Student: How does the starting nanobody sit on its target, the TY-Chap N-terminal domain-containing protein from Gordonia?

The target sequence is: MSDNDFDGTVVDGAGEEAWRRHRIGLIRQIAGLDGGTELIIATDPRHTGPRARITVVATSTGIRMHIHPQDLYVDPGRFLRQLDTLTALGWGAGVAGEVIADADRRHLGELTDLVVLTLREVCDVVFPMHLQTLPGDRRPARSHADRAA

The starting binder is: QVKLEESGGGSVQTGGSLRLTCAASGRPISDLSSGWFRQAPGKEREFVSGISSSGLLTGYADSVKGRFTISRDNAKNTVDLQMNSLKPEDTAIYYCAAVDVEEDDDGDEFDDYWGQGTQVTVSS

Co-folded model of the target and the binder:
């Protein structure tokens, strides 16, 4: 039995199906965000292992995601390589030193793919059951540059 | 073999500024993802700032954002940390670190390179 066969009897591995379901759920959650509200995708603090925390914000022009680099830090060598992997995936630098990605709502699929790839390839999250999605905290007042971005 | 040498440490008063320089040799800095880490007495080493090998992506610890700026000079083969508005809690040994992104990742551990450190002391 081939692991990439079309016969319908062997589905993708349990991990791949779990990530597929997680992706569908994320698209729905992000699509439902009201302007100025946040969604946080983070590792469950009850589990040891990788560290991840991605914040998704609905803006007036679309969706912004950001990562604070210290939320990724595990050890120096790993972290420095994580910076290069983030660049290769298409993340950019924000004005306040955060790592960001933007998209309009017509491209939620691509944006969600970036989230999943980041969780898997940068943060080394193997199974999405170790993730939780949380409502964000109330955002303090910020400069117009942060809001306009 | 990559070697890293820090300079620019010293003593300043609260609110002062210092510029740390990390000179790399053995490889072009553009082949390295590099950054600054620090260790205060009685604390574990912590991330301060990093810059990707392309120079396009930078990162900062929340405690230094808006006060510290990382930059790179490919012609001088250096990575610098400009530290402004210094506080006593910034007192630490500052280490330059780098990873050669052209090396194979065998999955066990990365070959990371470290300087010997430079002391920064911020007095009240």
């Amino acid at each position: 039995m081939s692991d990439n066969d079309f016969d319908g009897t062997v589905v993708d591995g349990a991990g791949e199906e779990a990530w597929r379901r997680h992706r569908i759920g994320l698209i729905r959650q992000i699509a439902g965000l009201d302007g100025g509200t946040e969604l946080i995708i983070a590792t469950d603090p009850r589990h040891t292992g990788p560290r991840a925390r991605i914040t998704v914000v609905a803006t007036s022009t679309g969706i912004r995601m950001h990562i604070h680099p210290q939320d990724l830090y595990v050890d120096p060598g790993r972290f420095l390589r994580q910076l290069d992997t983030l660049t290769a995936l298409g993340w950019g630098a924000g004005v306040a030193g955060e790592v960001i990605a933007d998209a309009d709502r017509r491209h939620l699929g691509e944006l969600t793919d970036l989230v999943v790839l980041t969780l898997r390839e940068v943060c080394d999250v193997v199974f999405p059951m170790h993730l939780q999605t949380l409502p964000g905290d109330r955002r303090p007042a910020r400069s117009h540059a942060d809001r306009a971005a | 073999q990559v070697k890293l040498e820090e300079s620019g440490g010293g003593s300043v008063q609260t609110g002062g500024s210092l510029r740390l320089t990390c000179a790399a040799s053995g490889r072009p800095i553009s082949d390295l993802s590099s950054g600054w880490f620090r260790q205060a007495p009685g604390k574990e080493r912590e991330f301060v700032s990093g810059i990707s090998s392309s120079g396009l992506l930078t990162g900062y610890a929340d405690s230094v954002k808006g006060r510290f700026t990382i930059s790179r000079d490919n012609a001088k083969n250096t990575v610098d940390l400009q530290m402004n508005s210094l506080k006593p809690e910034d007192t630490a040994i500052y280490y330059c670190a780098a990873v050669d992104v052209e090396e194979d990742d065998d999955g066990d551990e990365f070959d990371d390179y470290w300087g010997q450190g430079t002391q920064v002391t911020v007095s009240s």

Tutor: It lies along a target helix. Numbering each chain sequentially, CDR1 Ser33 hydrogen-bonds to the backbone of target Leu80, and CDR2 Ser53 to target Asp84. CDR3 covers the target's Gly77, Leu80, Arg81 and Asp84, while framework Phe37 and Phe47 rest against its Tyr73. All structures and binding outcomes here are computed rather than measured.

Student: Each step modifies the best design so far, the parent. Does binder Leu57 to Val with Asp105 to Tyr bind more strongly, more weakly or the same?

Tutor: More strongly, by prediction, so both substitutions carry forward. In CDR2, Leu57 reaches the target's Leu83, Leu86, Gly92, Ala93 and Val99, whereas valine settles against Thr87 and Val99. CDR3 position 105 only grazes target Arg81 either way. A compact hydrophobic residue may fit better at 57, or losing a negative charge may help; the two cannot be separated.

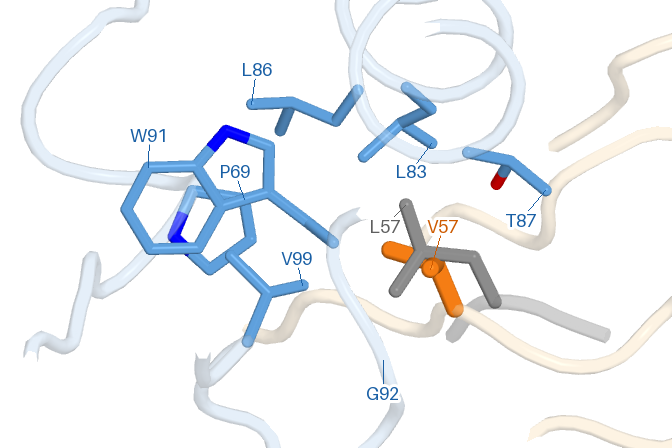
Leu57 to Val near target Leu83, Thr87 and Val99, with the old side chain gray, the new one orange and target residues blue. In every panel, a dashed line is a polar contact in that particular model; a bond that most other predictions lack is treated as absent in the text.

Student: Is Ser33 to Lys with Leu56 to Ile worse than the parent?

Tutor: Yes, predicted binding is far worse. Ser33 hydrogen-bonds to target Leu80, and CDR2 Leu56 brushes target Ala93. The variant has no reliable placement, so its contacts are unknown. A long, charged lysine may not fit against the helix, but both substitutions are suspects.

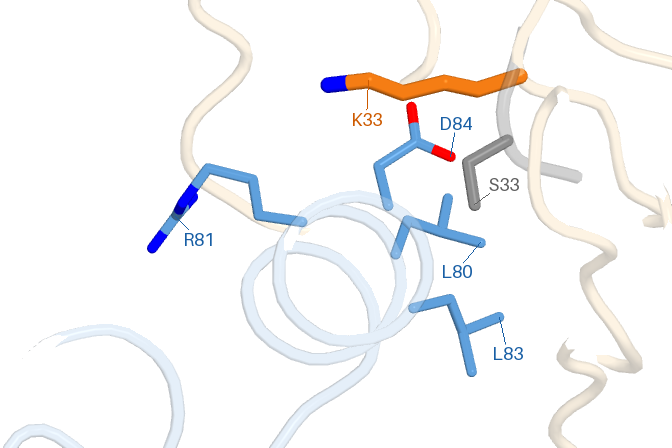
Ser33 to Lys, with target Leu80, Arg81, Leu83 and Asp84.

Student: Which way does Ser34 to Tyr move binding?

Tutor: Neither way, in the prediction. Both residues at this CDR1 position only skim target Leu80, so the ring adds no real contact. Binder Phe37 loses touch with Leu80 at no evident cost.

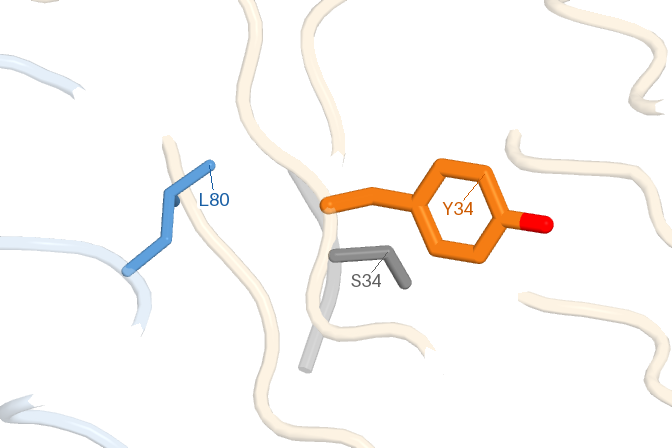
Ser34 to Tyr beside target Leu80.

Student: Does Val101 to Ile with Phe110 to Trp leave binding unchanged?

Tutor: Yes, it is predicted to be about the same. In CDR3, isoleucine keeps valine's contact with target Asp84, and tryptophan keeps target Arg81 but gives up Gly77. Binder Ser33 gains a hydrogen bond to Asp84 and Ser52 a contact with it, yet the parent stays.

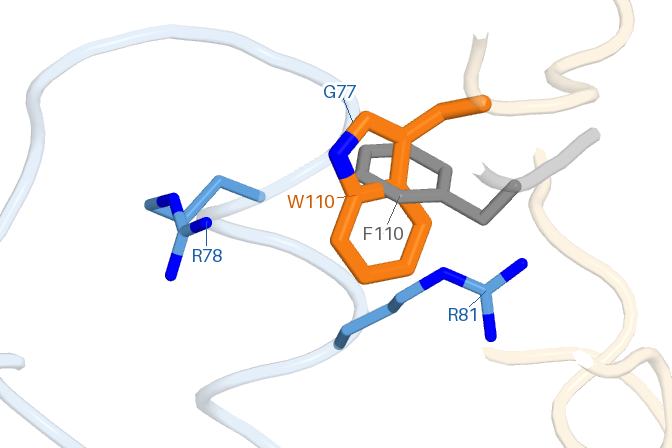
Phe110 to Trp, with target Gly77, Arg78 and Arg81.

Student: Would one expect binder Val99 to Tyr to bind less well?

Tutor: Yes, far weaker binding is expected. Both side chains at this CDR3 position lie against target Leu80 and Arg81. Binder Phe37 loses Leu80, but that is harmless with Tyr34, so the contacts don't explain the drop. The ring may be too bulky here.

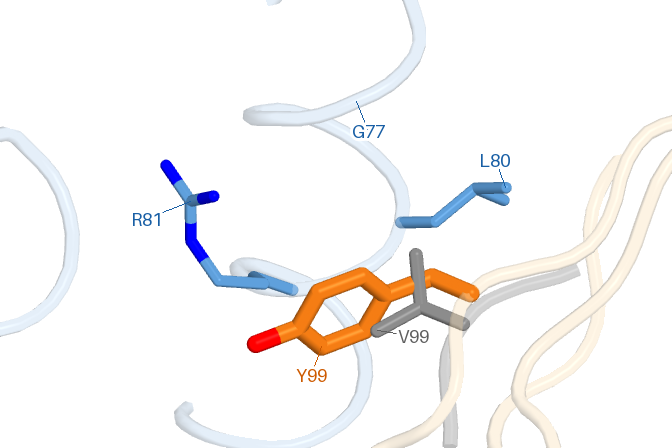
Binder Val99 to Tyr, with target Gly77, Leu80 and Arg81.

Student: Where does Val57 to Asp with Asp100 to Ser fall: stronger, weaker or unchanged?

Tutor: Much weaker, as modelled, with no dependable bound arrangement. Val57 sits against target Thr87 and Val99, while CDR3 Asp100 hardly reaches target Arg81. Burying a carboxylate in a largely nonpolar patch is plausibly costly, though losing Asp100 may also matter.

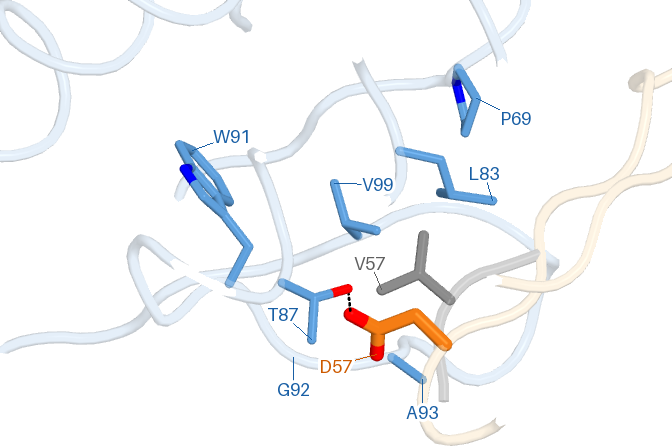
Val57 to Asp, with target Leu83, Thr87, Ala93 and Val99.

Student: Is Ser33 to Ala worse than the parent?

Tutor: No, their predicted binding is comparable. Alanine loses the hydrogen bond to the backbone of target Leu80 but still touches that residue. Small size may count for more here than the hydroxyl.

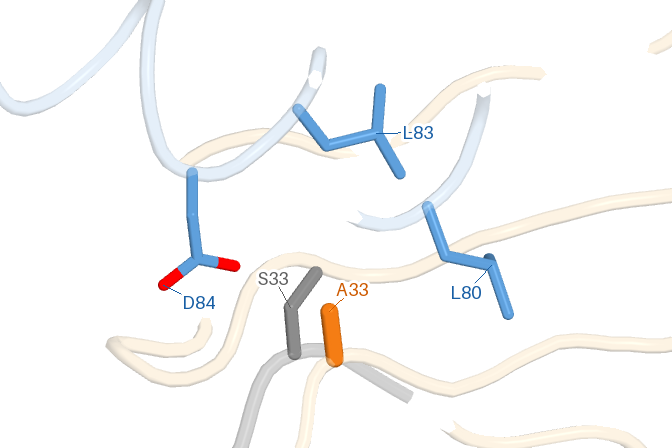
Ser33 to Ala, with target Leu80, Leu83 and Asp84.

Student: In which direction does Ser53 to Asn take binding?

Tutor: Steeply downward, in the prediction. Ser53 hydrogen-bonds to target Asp84 through both backbone and side chain, and the variant cannot be placed with confidence. Asparagine can donate hydrogen bonds too, but its longer amide probably cannot reproduce this close geometry.

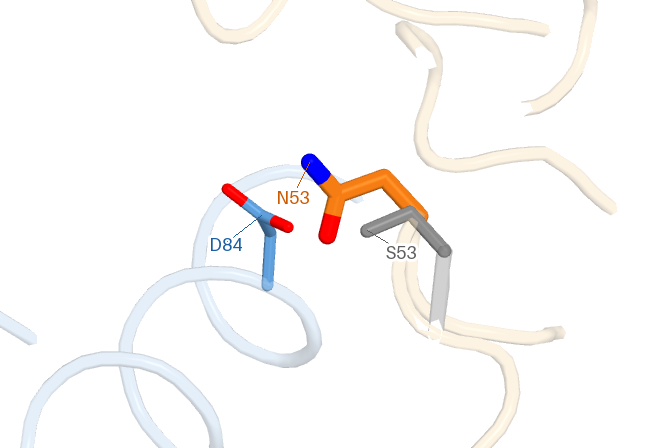
Ser53 to Asn beside target Asp84.

Student: Does binding stay the same with Ala97 to Tyr?

Tutor: No, predicted binding goes down. Alanine, at the base of CDR3, scarcely meets target Leu80. Tyrosine contacts the target's Pro76, Gly77 and Leu80 and hydrogen-bonds to the Gly77 backbone. Those gains don't account for the decline; perhaps the ring crowds its surroundings.

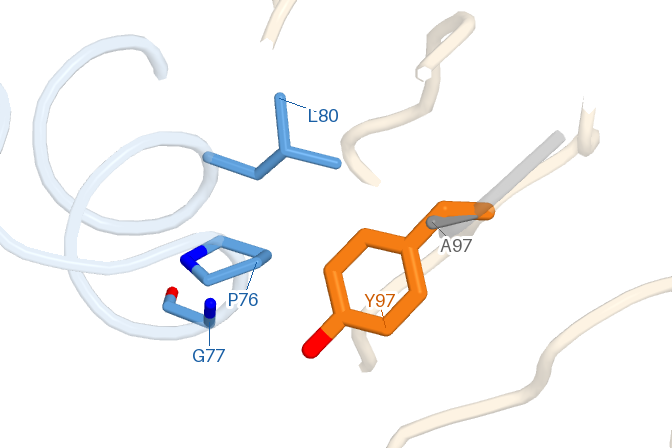
Ala97 to Tyr, with target Pro76, Gly77 and Leu80.

Student: Should one anticipate weaker binding from Ala98 to Pro with Asp100 to Glu?

Tutor: Yes, the prediction is far weaker and gives no trustworthy complex. These CDR3 residues only brush target Leu80 and Arg81, respectively, so little direct contact is at stake. Proline may distort the loop, or the loop may need Asp100 for its shape.

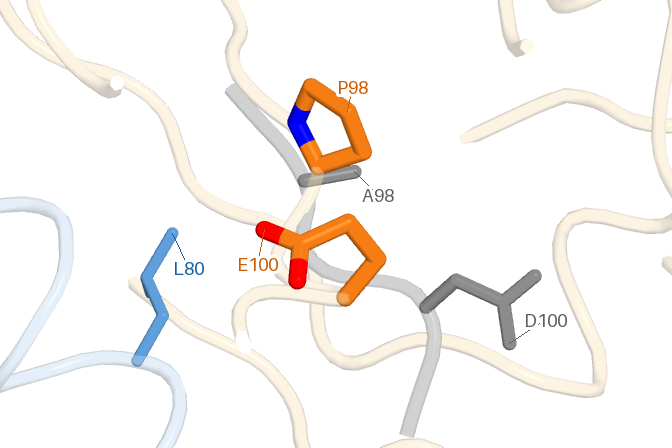
Ala98 to Pro and Asp100 to Glu, with target Leu80.

Student: How would you class Ser53 to Lys with Ser54 to His: stronger, weaker or unchanged?

Tutor: As a much weaker predicted binder, with its placement unresolved. The Ser53 hydrogen bonds to target Asp84 are at stake, while CDR2 Ser54 just grazes target Thr87. Lysine complements aspartate in charge, but like asparagine it may be too long. The histidine could contribute as well.

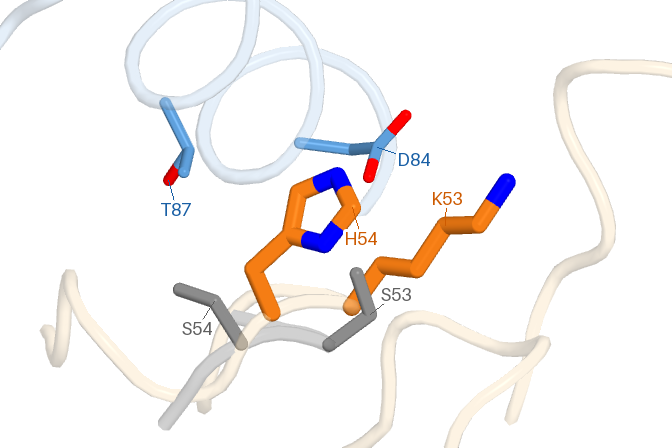
Ser53 to Lys and Ser54 to His, with target Asp84 and Thr87.

Student: Is Asp112 to Glu worse than the parent?

Tutor: No, it is predicted to be far better, and it becomes the parent. In CDR3, aspartate hardly touches target Gly77, while glutamate rests against it and hydrogen-bonds to its backbone. The extra methylene seems to bring the carboxylate to the start of the helix, where backbone NH groups are often free. That apparently outweighs the like charge of nearby target Asp75. Binder Thr58 also gains a backbone-to-backbone hydrogen bond with target Gly97, while binder Phe37 loses Leu80.

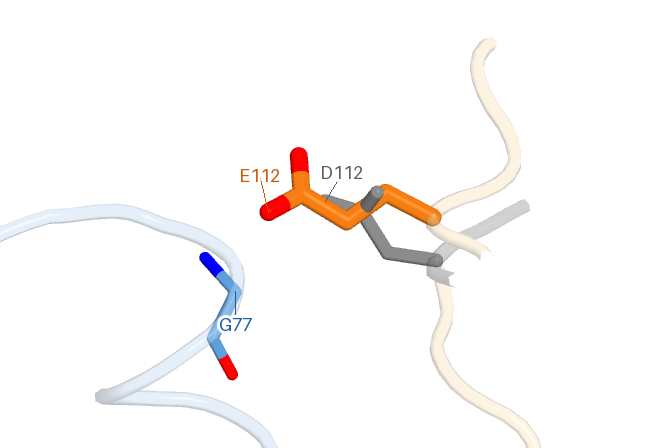
Asp112 to Glu beside target Gly77.

Student: Does Ser34 to Asn shift binding up or down?

Tutor: There is no clear predicted shift. Asparagine, like serine and tyrosine, only skims target Leu80, which suggests this side chain matters little to the interface.

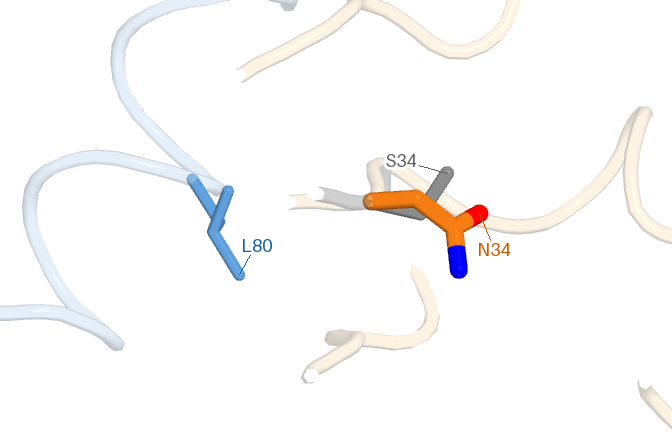
Ser34 to Asn beside target Leu80.

Student: Does Thr58 to Leu with Phe110 to Glu leave binding unchanged?

Tutor: No, computed binding falls sharply. In CDR2, Leu58 trades the backbone bond to target Gly97 for contacts with the target's Leu83, Ala93 and Val99. Glu110 makes no lasting contact where phenylalanine covers target Gly77 and Arg81. The binder shifts, gaining some contacts, but its Phe47, Ser52 and Val57 lose target Tyr73, Leu83 and Val99, respectively. Either substitution could be responsible.

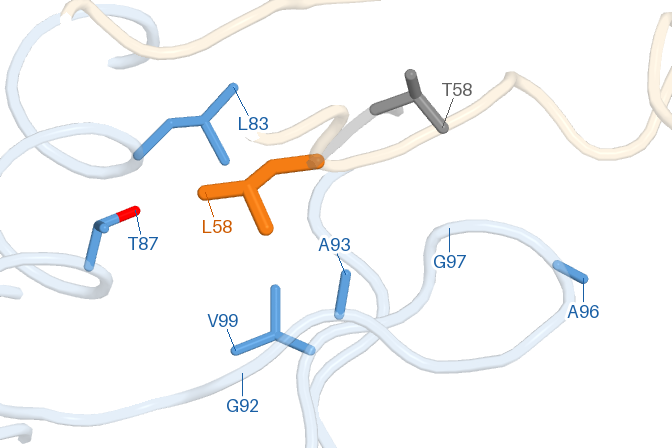
Thr58 to Leu, with target Leu83, Ala93, Gly97 and Val99.

Student: Would you expect Ile51 to Leu with Val101 to His to bind less well?

Tutor: Yes, far less well by prediction. CDR2 position 51 stays at the fringe of target Leu83, and histidine still meets target Asp84. The binder moves, with Phe37 regaining target Leu80 and Phe110 losing target Gly77. The imidazole may fit poorly, or Leu51 may disturb the nanobody's own packing.

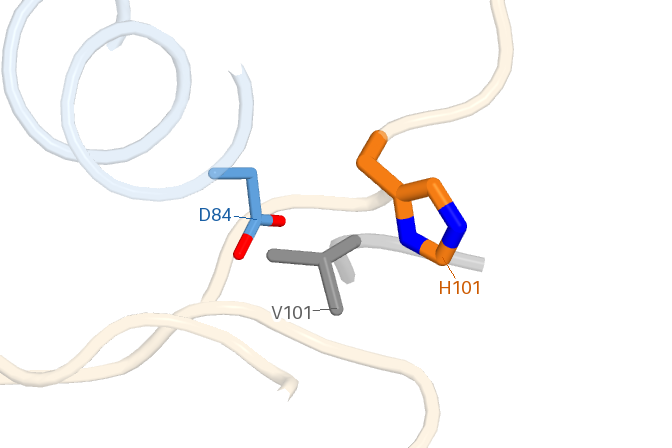
Val101 to His beside target Asp84.

Student: Is Leu56 to Ile on its own stronger, weaker or no different?

Tutor: Weaker, as predicted. Leucine lies against target Ala93, whereas isoleucine meets target Thr87. The backbone hydrogen bonds from binder Thr58 to target Gly97 and binder Tyr60 to target Gln70 both disappear. Branching closer to the backbone may nudge this stretch out of position.

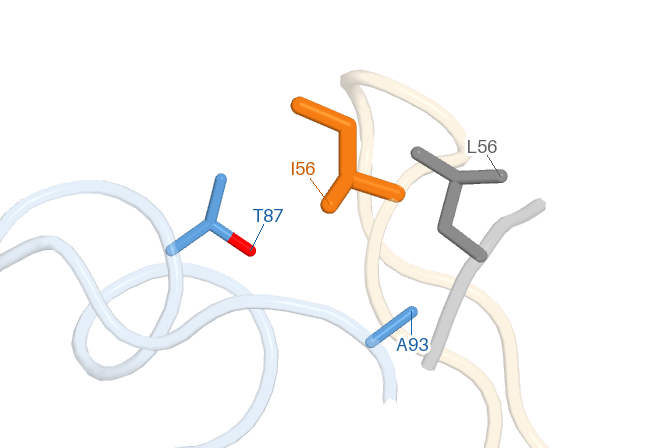
Leu56 to Ile, with target Thr87 and Ala93.

Student: Is Phe110 to Tyr worse than the parent?

Tutor: No, the two are modelled as comparable, and the parent stays. Like tryptophan, tyrosine keeps target Arg81 and loses Gly77, suggesting that a ring against the arginine is enough.

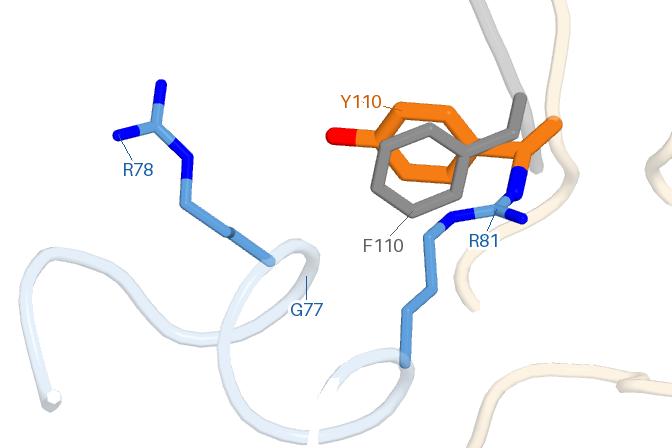
Phe110 to Tyr, with target Gly77, Arg78 and Arg81.

Student: Which design comes out best overall?

Tutor: The one carrying Leu57 to Val, Asp105 to Tyr and Asp112 to Glu. It is predicted to bind far better than the start, with a confidently modelled interface.

Its sequence is: QVKLEESGGGSVQTGGSLRLTCAASGRPISDLSSGWFRQAPGKEREFVSGISSSGLVTGYADSVKGRFTISRDNAKNTVDLQMNSLKPEDTAIYYCAAVDVEEDYDGDEFDEYWGQGTQVTVSS

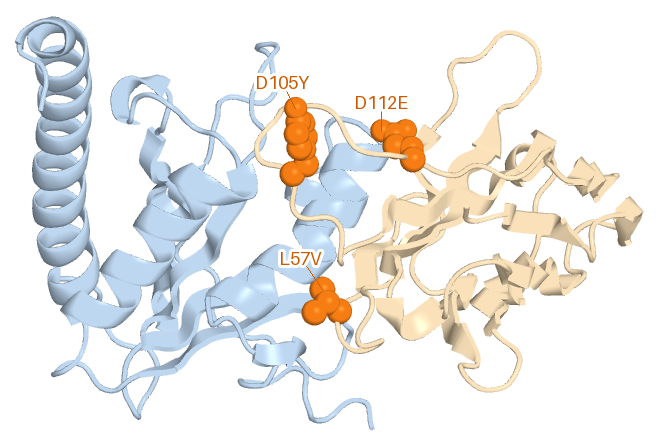
The whole final complex, with the target pale blue, the binder pale orange and side chains that differ from the start as orange spheres.

Student: What does this target want from a binder?

Tutor: The predictions favor a close fit along its helix: glutamate at binder position 112 to reach the backbone of target Gly77, serine at 53 for target Asp84, and an aromatic ring at 110 against target Arg81. They favor small residues at 33 and 97 and valine at 99 around target Leu80, with valine or isoleucine at 101.

Against the target's strands, they favor Leu56, Val57 and the backbone bond from Thr58. Framework Phe37, Phe47, Tyr60 and Trp114 also contact the target, though none is varied here, and position 34 is tolerant.

They disfavor tyrosine at 97 or 99, longer side chains at 53 and isoleucine at 56. Charge at 33, 57 or 110, proline at 98, leucine at 58 and histidine at 101 also look risky, though each appears only alongside another substitution.